The target is a bacterial coiled coil domain-containing protein.

Target sequence: MALTRADLDKLVQDLKQRRDELRVKMSLARAEARDEWEKLEQKWEELEAKLEAKADKLEDVAEETTENLEAALELAAEELKKGYARIRAML

Starting antibody Fv, numbered sequentially along each chain: VH: QVQLKESGPGLVAPSQSLSITCTVSGFSLSRYNIHWVRQPPGKGLEWLGVILTNGNAYYNSALMSRLSINRDNSKSQVFLKLNSLQTDDTAIYYCARSRAYTPFYFDYWGQGTLVTVSA VL: DIQMTQSPASLSASVGETVTITCRASENNFGKLAWYQHKQGKSPQLLVYNNNRLYEGVPSRFSGSGSGTQFSLKINSLQPEDFGSYYCQHGSDNSWTFGGGTKLEIK

The predicted pose of the binder on its target:
């Protein structure tokens, strides 16, 4: 499945909204939820790096490398989605 | 090679408008945000505003009534306009870029252009 | 708006010394901190981004630290080319603010 720039922007916006809604609640969260949150923030930074790498390659025609990066983006996004759902359940 | 270059009027009278153009090469304005930063003589860096890849602009609240930023992606140009100039608008004006998904810092800067506002 | 308080405003040091410059944000809005070197007559140059990541090509004697509201730039074993001005800059998705700057002068 090929991701366009518009697909990337929508993915980022959806995840970012989920993240922003939870982020404001973390100062009052229990230690268990805060520890999980810190792990998810590390994964968010990894996603940001992958997004920038994909954005760079949309101007590059290296198709095989792009496909592997798309798979990694989809896995990272799903992991974050599941993680934010876990945090929400802890709150 | 990534380059940004500012082109401005040099000397401008008070009450007039300043127009500066940032011409970029080695990257696309569809991928990078362009910020404007100035430094008055003997003072620090002051962030002025940004035009994002989606076309939205944000401005320093102290200047937003006088400031507009626009772009023309086909010409690889971003335009700063500052109205109602005062002598304390004298500064070196820079354009700088930030990445689309991690826009937090400026990795490349232009060389700057001095604008002097004097009667 | 985030306000950035950078200290000291000026600093004198000798080649070979280690110095630390600090920045404090008025609140924690979960943005990221960058550090720039700015020499007279030149454009600013990125040193550190995302609080503690060293930019490509920057000597390892530079290091950033901190999170939340407190941030520092450390320069180990000062070299002659390190004298100049330094600025912290806080950035988020929609907000960017520079600190007041630190002028680092040779003693």
């Amino acid at each position: 499945m090929a991701l366009t720039r518009a697909d990337l922007d929508k993915l980022v916006q959806d995840l970012k909204q989920r993240r922003d809604e939870l982020r404001v609640k973390m100062s009052l969260a229990r230690a268990e939820a805060r520890d999980e949150w810190e792990k998810l923030e590390q994964k968010w930074e990894e996603l940001e790096a992958k997004l920038e790498a994909k954005a760079d390659k949309l101007e590059d025609v290296a198709e095989e490398t792009t496909e592997n990066l798309e798979a990694a983006l989809e896995l990272a996004a799903e992991e974050l989605k599941k993680g934010y759902a876990r945090i929400r359940a802890m709150l | 090679q990534v380059q940004l270059k500012e082109s401005g009027p040099g000397l401008v009278a008070p009450s007039q408008s300043l127009s500066i153009t940032c011409t970029v090469s080695g990257f696309s304005l569809s991928r990078y945000n362009i910020h404007w930063v100035r430094q008055p003589p003997g003072k620090g860096l002051e962030w002025l505003g940004v035009i994002l890849t989606n076309g939205n602009a944000y401005y320093n609240s102290a200047l937003m009534s006088r400031l507009s930023i626009n772009r023309d992606n086909s010409k690889s140009q971003v335009f700063l306009k500052l109205n109602s100039l005062q002598t304390d608008d004298t500064a070196i004006y820079y354009c700088a870029r930030s990445r689309a998904y991690t826009p937090f810092y400026f990795d490349y800067w232009g060389q700057g252009t001095l604008v002097t506002v004097s009667a | 708006d985030i306000q950035m308080t950078q200290s000291p405003a000026s600093l004198s040091a000798s080649v070979g010394e280690t110095v630390t410059i600090t920045c404090r944000a008025s609140e924690n809005n979960f943005g990221k901190l960058a550090w720039y070197q700015h020499k007279q007559g030149k454009s600013p140059q990125l040193l550190v981004y995302n609080n503690n990541r060293l930019y490509e090509g920057v000597p390892s004697r530079f290091s950033g630290s901190g999170s939340g509201t407190q941030f520092s730039l450390k320069i180990n074993s000062l070299q002659p080319e390190d004298f100049g001005s330094y600025y912290c800059q806080h950035g988020s998705d929609n907000s960017w603010t520079f600190g007041g700057g630190t002028k680092l002068e040779i003693k």

All structures and outcomes described here come from computation, and no affinity was measured.

The first variant combined VH R31S with VL K32E. The arginine, in CDR-H1, had rested against the target's A55 and E59, while the lysine, in CDR-L1, had formed a salt bridge with its E45. The pair was computed to be strongly unfavorable, and no reliable binding mode emerged. Placing a carboxylate opposite E45 probably turned attraction into repulsion, although the mutations were not separated.

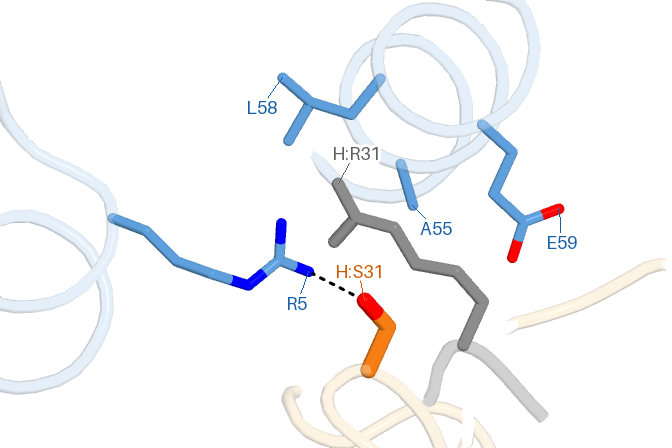
VH R31S near target A55 and E59, with the old side chain gray, the new one orange and target residues blue. Dashes in these pictures mark polar contacts in a single prediction; the description keeps to bonds found in a majority of the models.

VH R31T was next paired with VH T102K in CDR-H3, where the threonine had packed against target E48 and hydrogen-bonded to E52 through both backbone and side chain. The variant was expected to be a much weaker binder and could not be placed with confidence. Lysine suits acidic surroundings in principle, but may have been too long for this close-fitting site.

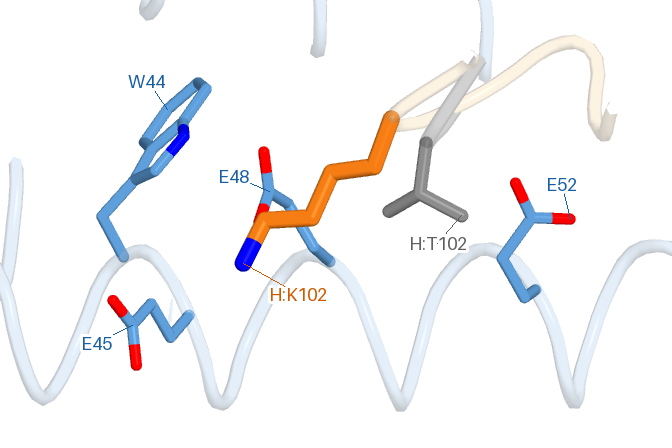
VH T102K overlaid on the earlier design's pose, beside target E45, E48 and E52.

VH Y32K replaced a tyrosine that grazed target D56, and VL N52Y replaced a CDR-L2 asparagine with no stable contact. The modelled interface was about as good as before, and the starting design remained the parent sequence. The lysine formed a salt bridge with D56 and the new tyrosine brushed target E45, but these contacts brought no evident net benefit.

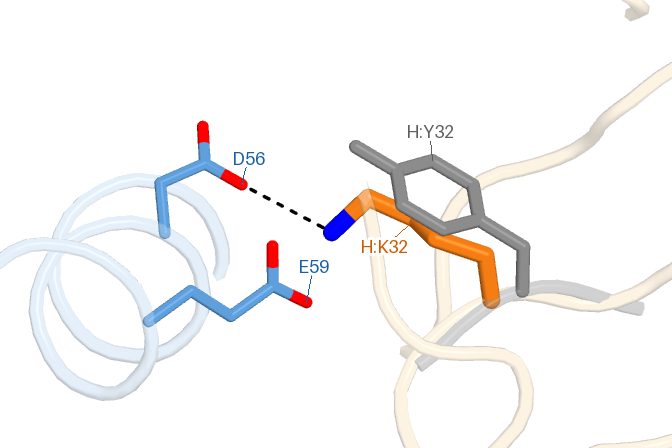
VH Y32K with target D56 and E59.

Another variant carried VH S28H, VH S30D and VL R53K. VH S28 and VL R53 had lightly touched target E59 and E45, respectively, and the backbone of VH S30 had hydrogen-bonded to target R5. The set was computed to be neutral and was not retained. The histidine only skimmed E59, the aspartate kept a faint contact with R5 without the hydrogen bond, and the lysine lost touch with the target. These interactions appeared to be peripheral.

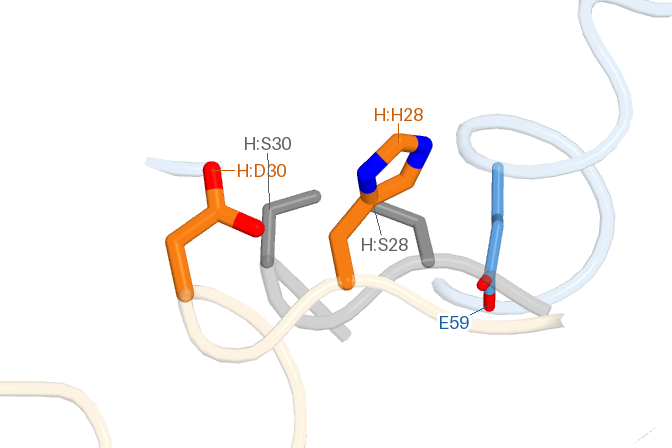
VH S30D and S28H, with target E59.

Glutamine was then introduced through VH Y101Q, VL F30Q and VL D93Q. VH Y101 had packed against target R5, V12, L51, E52 and A55, with hydrogen bonds to R5, D9 and E52. VL F30 had leaned on target R23, and VL D93, in CDR-L3, had paired with target K16. The modelled interface deteriorated severely, leaving no dependable pose. Losing the tyrosine's broad nonpolar contact was a plausible cause, compounded by removal of another ring and a charge.

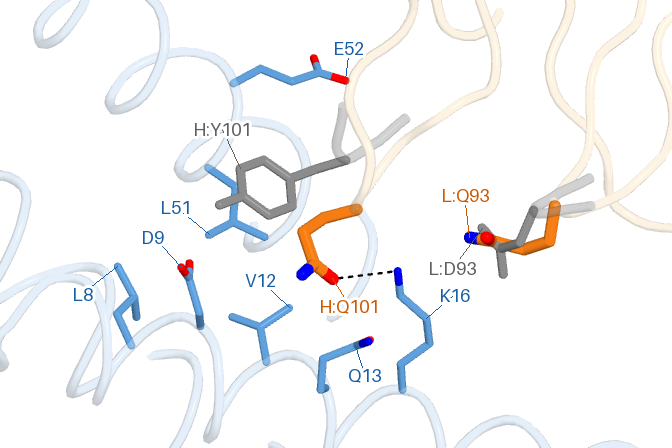
VH Y101Q and VL D93Q, with target D9, V12, K16 and L51.

VH S30T, VH R31S and VL F30Y revisited the residues that touched target R5, A55 and E59, and R23, respectively. The modelled interface improved, and this variant became the parent sequence. VH S31 hydrogen-bonded to E59, as did the backbone of VH S28, while VH R99 and T102 engaged target E52 more closely. However, VH positions 30, 53 and 101 lost hydrogen bonds to R5, and VL Y30 only grazed R23. A smaller residue at VH 31 may have let the loop settle against E59. Its acceptance here also pointed to VL K32E as the likelier liability in the first variant.

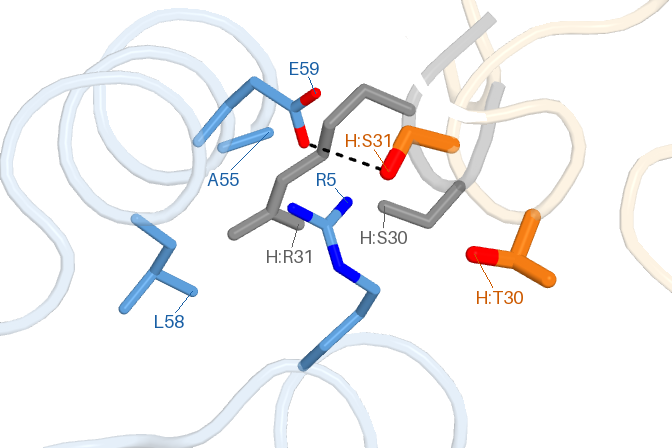
VH R31S and S30T, with target R5, A55 and E59.

On this background, VH S28N was combined with VH Y32K. The serine's backbone had bonded to target E59, and the tyrosine had barely reached D56. The combination was computed to be favorable and was carried forward. The asparagine preserved the backbone bond and added packing on E59, while the lysine formed salt bridges with D56 and E59. Hydrogen bonds from VH T53 and Y101 to target R5 returned, though some CDR-H3 contacts with target E48 and E52 faded. Since Y32K had appeared in a neutral variant, any benefit probably depended on its neighbors.

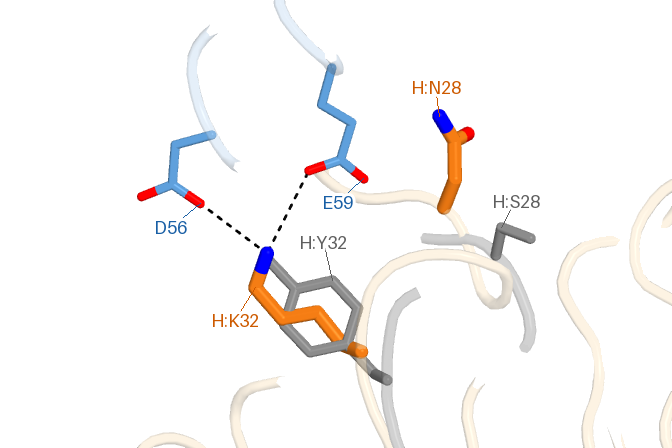
VH Y32K and S28N, with target D56 and E59.

VH N28S restored the serine opposite target E59, alongside VH A100H, which replaced an alanine in slight contact with target R5 and E52. The variant was expected to bind about as well as the parent sequence, which was kept. The histidine packed on R5 and hydrogen-bonded to target D9, but position 28 lost its packing, and VH T53 and Y101 lost their bonds to R5. Gains and losses may have cancelled.

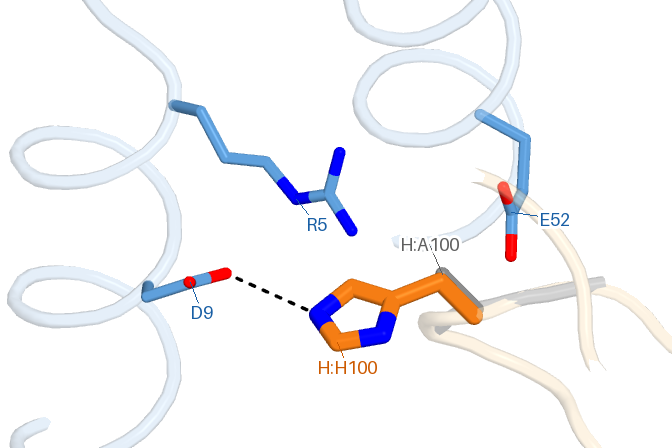
VH A100H with target R5, D9 and E52.

VH T53P, in CDR-H2, was tested with VH F104I and VL N50D. The threonine had hydrogen-bonded to target R5, and the other two residues had lightly touched target E48 and E45, respectively. These mutations were expected to hurt considerably. None of the new residues held a stable contact, VH T30 lost a backbone bond to R5, and VL D93 lay near the like-charged target D20. Proline may have distorted its loop, and the added aspartate was probably ill suited to the acidic surface nearby.

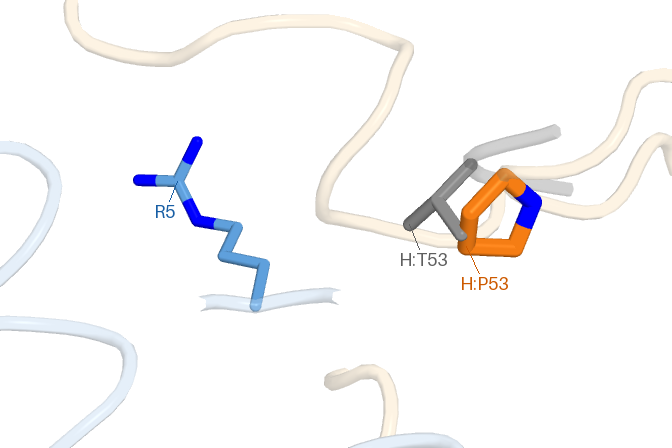
VH T53P with target R5.

VH R99T and VH F104L both altered CDR-H3. The arginine had packed on target E52 and formed salt bridges with E52 and D56, whereas the phenylalanine had only skimmed E48. A much weaker binder was expected, with no convincing placement on the target. Threonine has neither the reach nor the charge to span those carboxylates, which offered a likely explanation, though the lost ring could also have mattered.

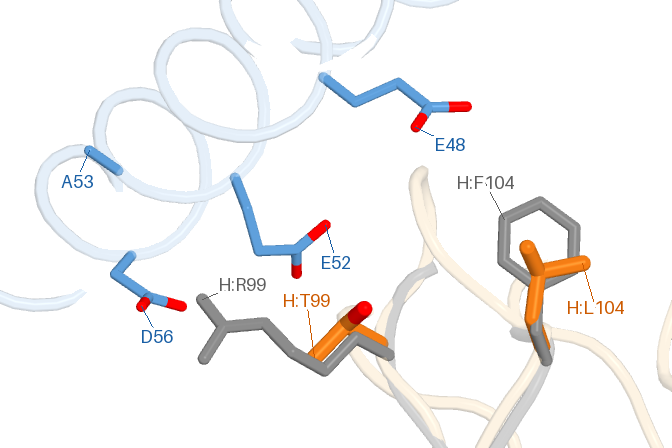
VH R99T and F104L, with target E48, E52 and D56.

VH Y101R was paired with VL D93E. In the parent sequence, the tyrosine lay against target L8, V12, L51 and A55 as well as R5, D9 and E52, and the aspartate formed a salt bridge with target K16. The pair was computed to be highly unfavorable and gave no trustworthy pose. D93E preserved the charge, so suspicion fell mainly on the arginine, a poor match for a partly hydrophobic patch.

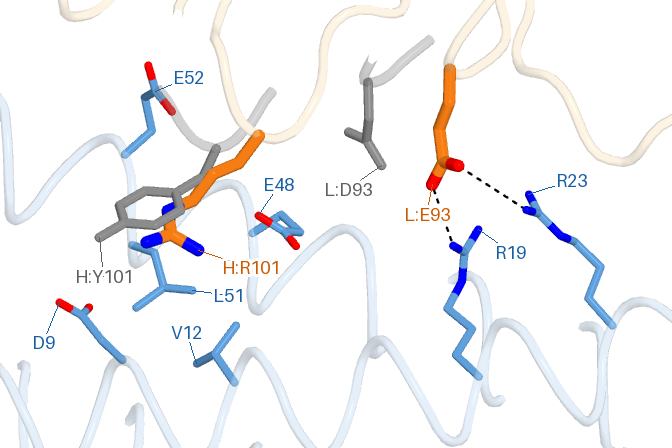
VH Y101R and VL D93E, with target D9, V12, L51 and E52.

VH Y101R was also combined with VL Y30N, which replaced the ring lying against target R23. The modelled interface deteriorated sharply, and the binding mode became uncertain. Both sites had given up a flat aromatic surface, and neither replacement was likely to reproduce its packing.

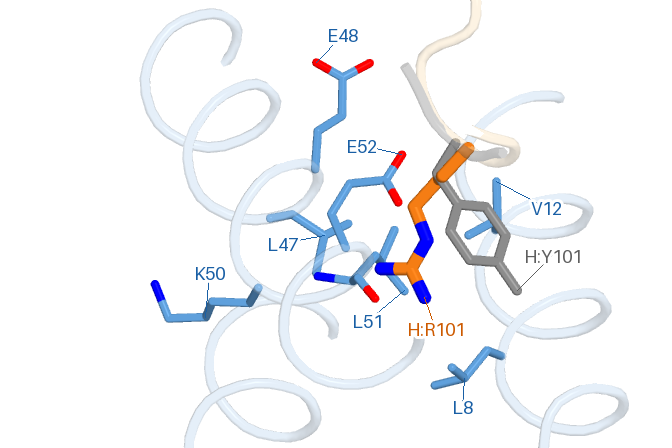
VH Y101R overlaid on the earlier design's pose, among target L8, V12, L51 and E52.

VH Y101I and VH T102Y changed the same tyrosine and the adjacent threonine, which contacted target E48 and E52. The result was computed to be very unfavorable, with no well-defined complex. Isoleucine is hydrophobic but lacks the tyrosine's length and the hydroxyl suited to target D9. A bulky ring at VH 102 may also have crowded the helix.

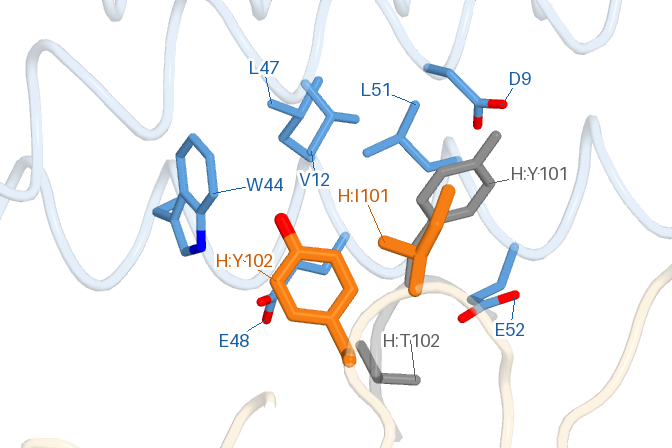
VH Y101I and T102Y overlaid on the earlier design's pose, with target D9, V12, E48 and E52.

A further variant joined VH Y101R to VH F104N, at the phenylalanine bordering target E48. It was expected to be a far weaker binder, and its position on the target was unresolved. The similar outcome with different partner mutations strengthened the inference that arginine could not stand in for VH Y101.

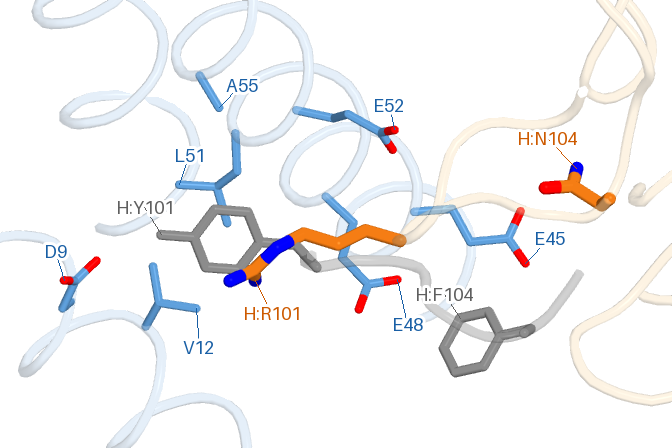
VH Y101R and F104N, with target V12, E48, L51 and E52.

VH A100H was then combined with VL N52Y, with VH N28 left in place. The alanine had grazed target R5 and E52, and the VL asparagine had made no lasting contact. The variant was expected to be a stronger binder and became the parent sequence. The histidine packed on target D9 and hydrogen-bonded to it, while VH Y101 lost its bond to R5. VL Y52 made no steady contact, so the histidine was the more obvious contributor, although an indirect effect of the tyrosine could not be excluded.

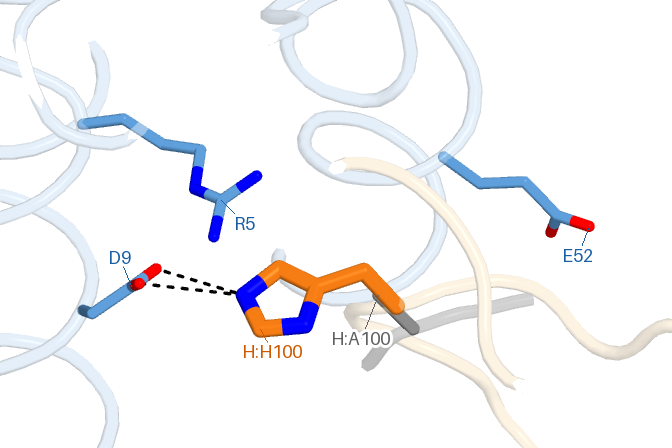
VH A100H beside target R5, D9 and E52.

VH T53L, VH Y105E and VL D93Q followed. In the new parent sequence, these positions provided a light contact with target R5, a hydrogen bond to E52 and the salt bridge to K16, respectively. The mutations were expected to hurt badly, and no credible pose was found. Glutamate at VH 105 would probably repel E52, while glutamine at VL 93 could not supply a countercharge for K16.

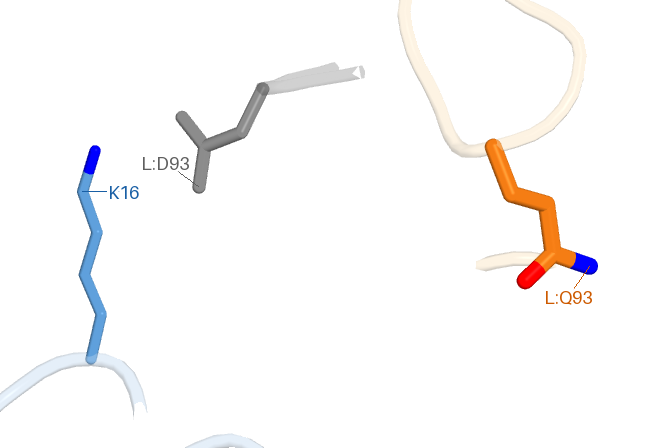
VL D93Q overlaid on the earlier design's pose, with target K16.

VH Y105T was tested with VL N29R and VL Y30W. VH Y105 had bonded to target E52, while the VL N29 backbone and the VL Y30 ring had engaged target R23. The modelled interface deteriorated markedly. The tryptophan packed more widely, against target R23, M26 and W37, but the arginine barely reached R23 and the threonine made no stable contact. VH R99 also lost its salt bridge to E52. Extra surface at the edge apparently could not offset a weaker hold on the center.

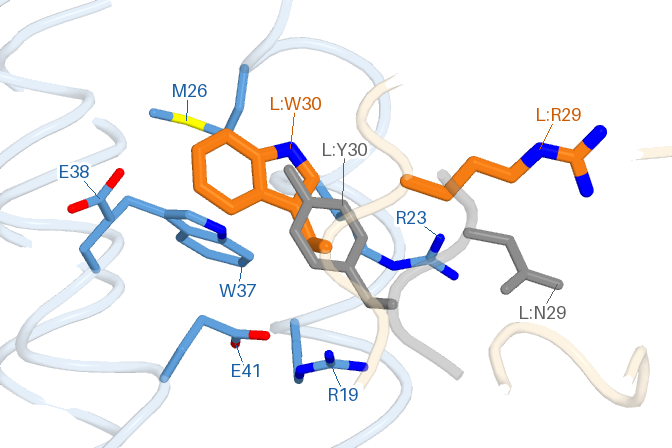
VL Y30W and N29R, with target R23, M26 and W37.

VH Y101T and VH T102Y exchanged two neighbors. The tyrosine had packed on target L8, D9, V12, L51 and A55 and hydrogen-bonded to D9, and the threonine had rested on E48 and E52. The exchange was computed to be strongly unfavorable and yielded no reliable pose. Although composition was unchanged, it probably left the hydrophobic patch underfilled and put the ring where there was little room.

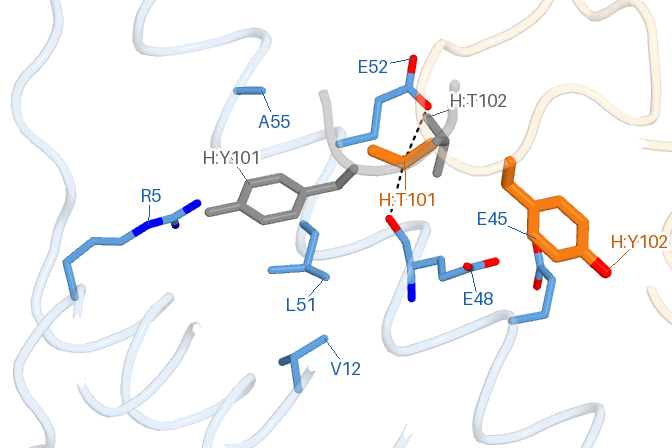
VH Y101T and T102Y, with target V12, E48, L51 and E52.

The best design therefore carried VH S28N, S30T, R31S, Y32K and A100H, with VL F30Y and N52Y. It was expected to be a much stronger binder than the starting Fv, although its interface was predicted with only moderate confidence.

Final sequence: VH: QVQLKESGPGLVAPSQSLSITCTVSGFNLTSKNIHWVRQPPGKGLEWLGVILTNGNAYYNSALMSRLSINRDNSKSQVFLKLNSLQTDDTAIYYCARSRHYTPFYFDYWGQGTLVTVSA VL: DIQMTQSPASLSASVGETVTITCRASENNYGKLAWYQHKQGKSPQLLVYNNYRLYEGVPSRFSGSGSGTQFSLKINSLQPEDFGSYYCQHGSDNSWTFGGGTKLEIK

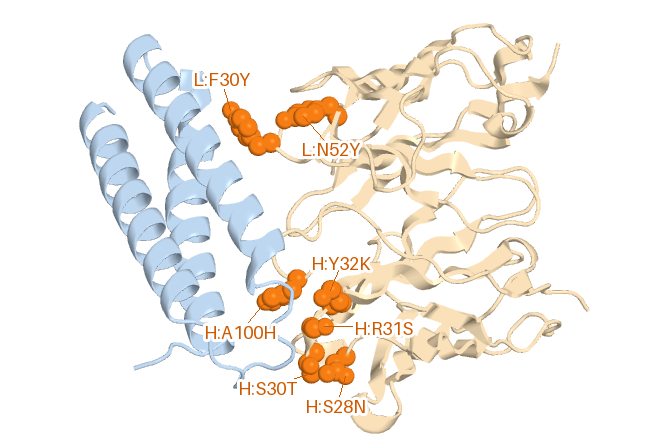
The final complex, with the target pale blue, the binder pale orange and side chains that differ from the start shown as orange spheres.

The predictions favored an interface centered on CDR-H3. Tyrosine at VH 101 covered target L8, V12, L51 and A55 and bonded to D9, which a histidine at VH 100 also engaged. A compact threonine at VH 102 and a phenylalanine at VH 104 lay against target E48, and tyrosine at VH 105 bonded to E52. Around this core, the models favored complementary charges: VH R99 for target E52 and D56, VH K32 for D56, VL K32 for E45 and E48, and VL D93 for K16. Small polar residues at VH 28, 30 and 31 suited the target loop around E59, and an aromatic residue at VL 30 suited target R23.

The predictions argued against replacing VH Y101, enlarging VH T102, removing the charge of VH R99, or placing acidic residues opposite target E45 and E52. Because mutations were always tested in combination, these preferences remained inferences, best supported at VH 101, where every variant with a replacement was computed to be strongly unfavorable.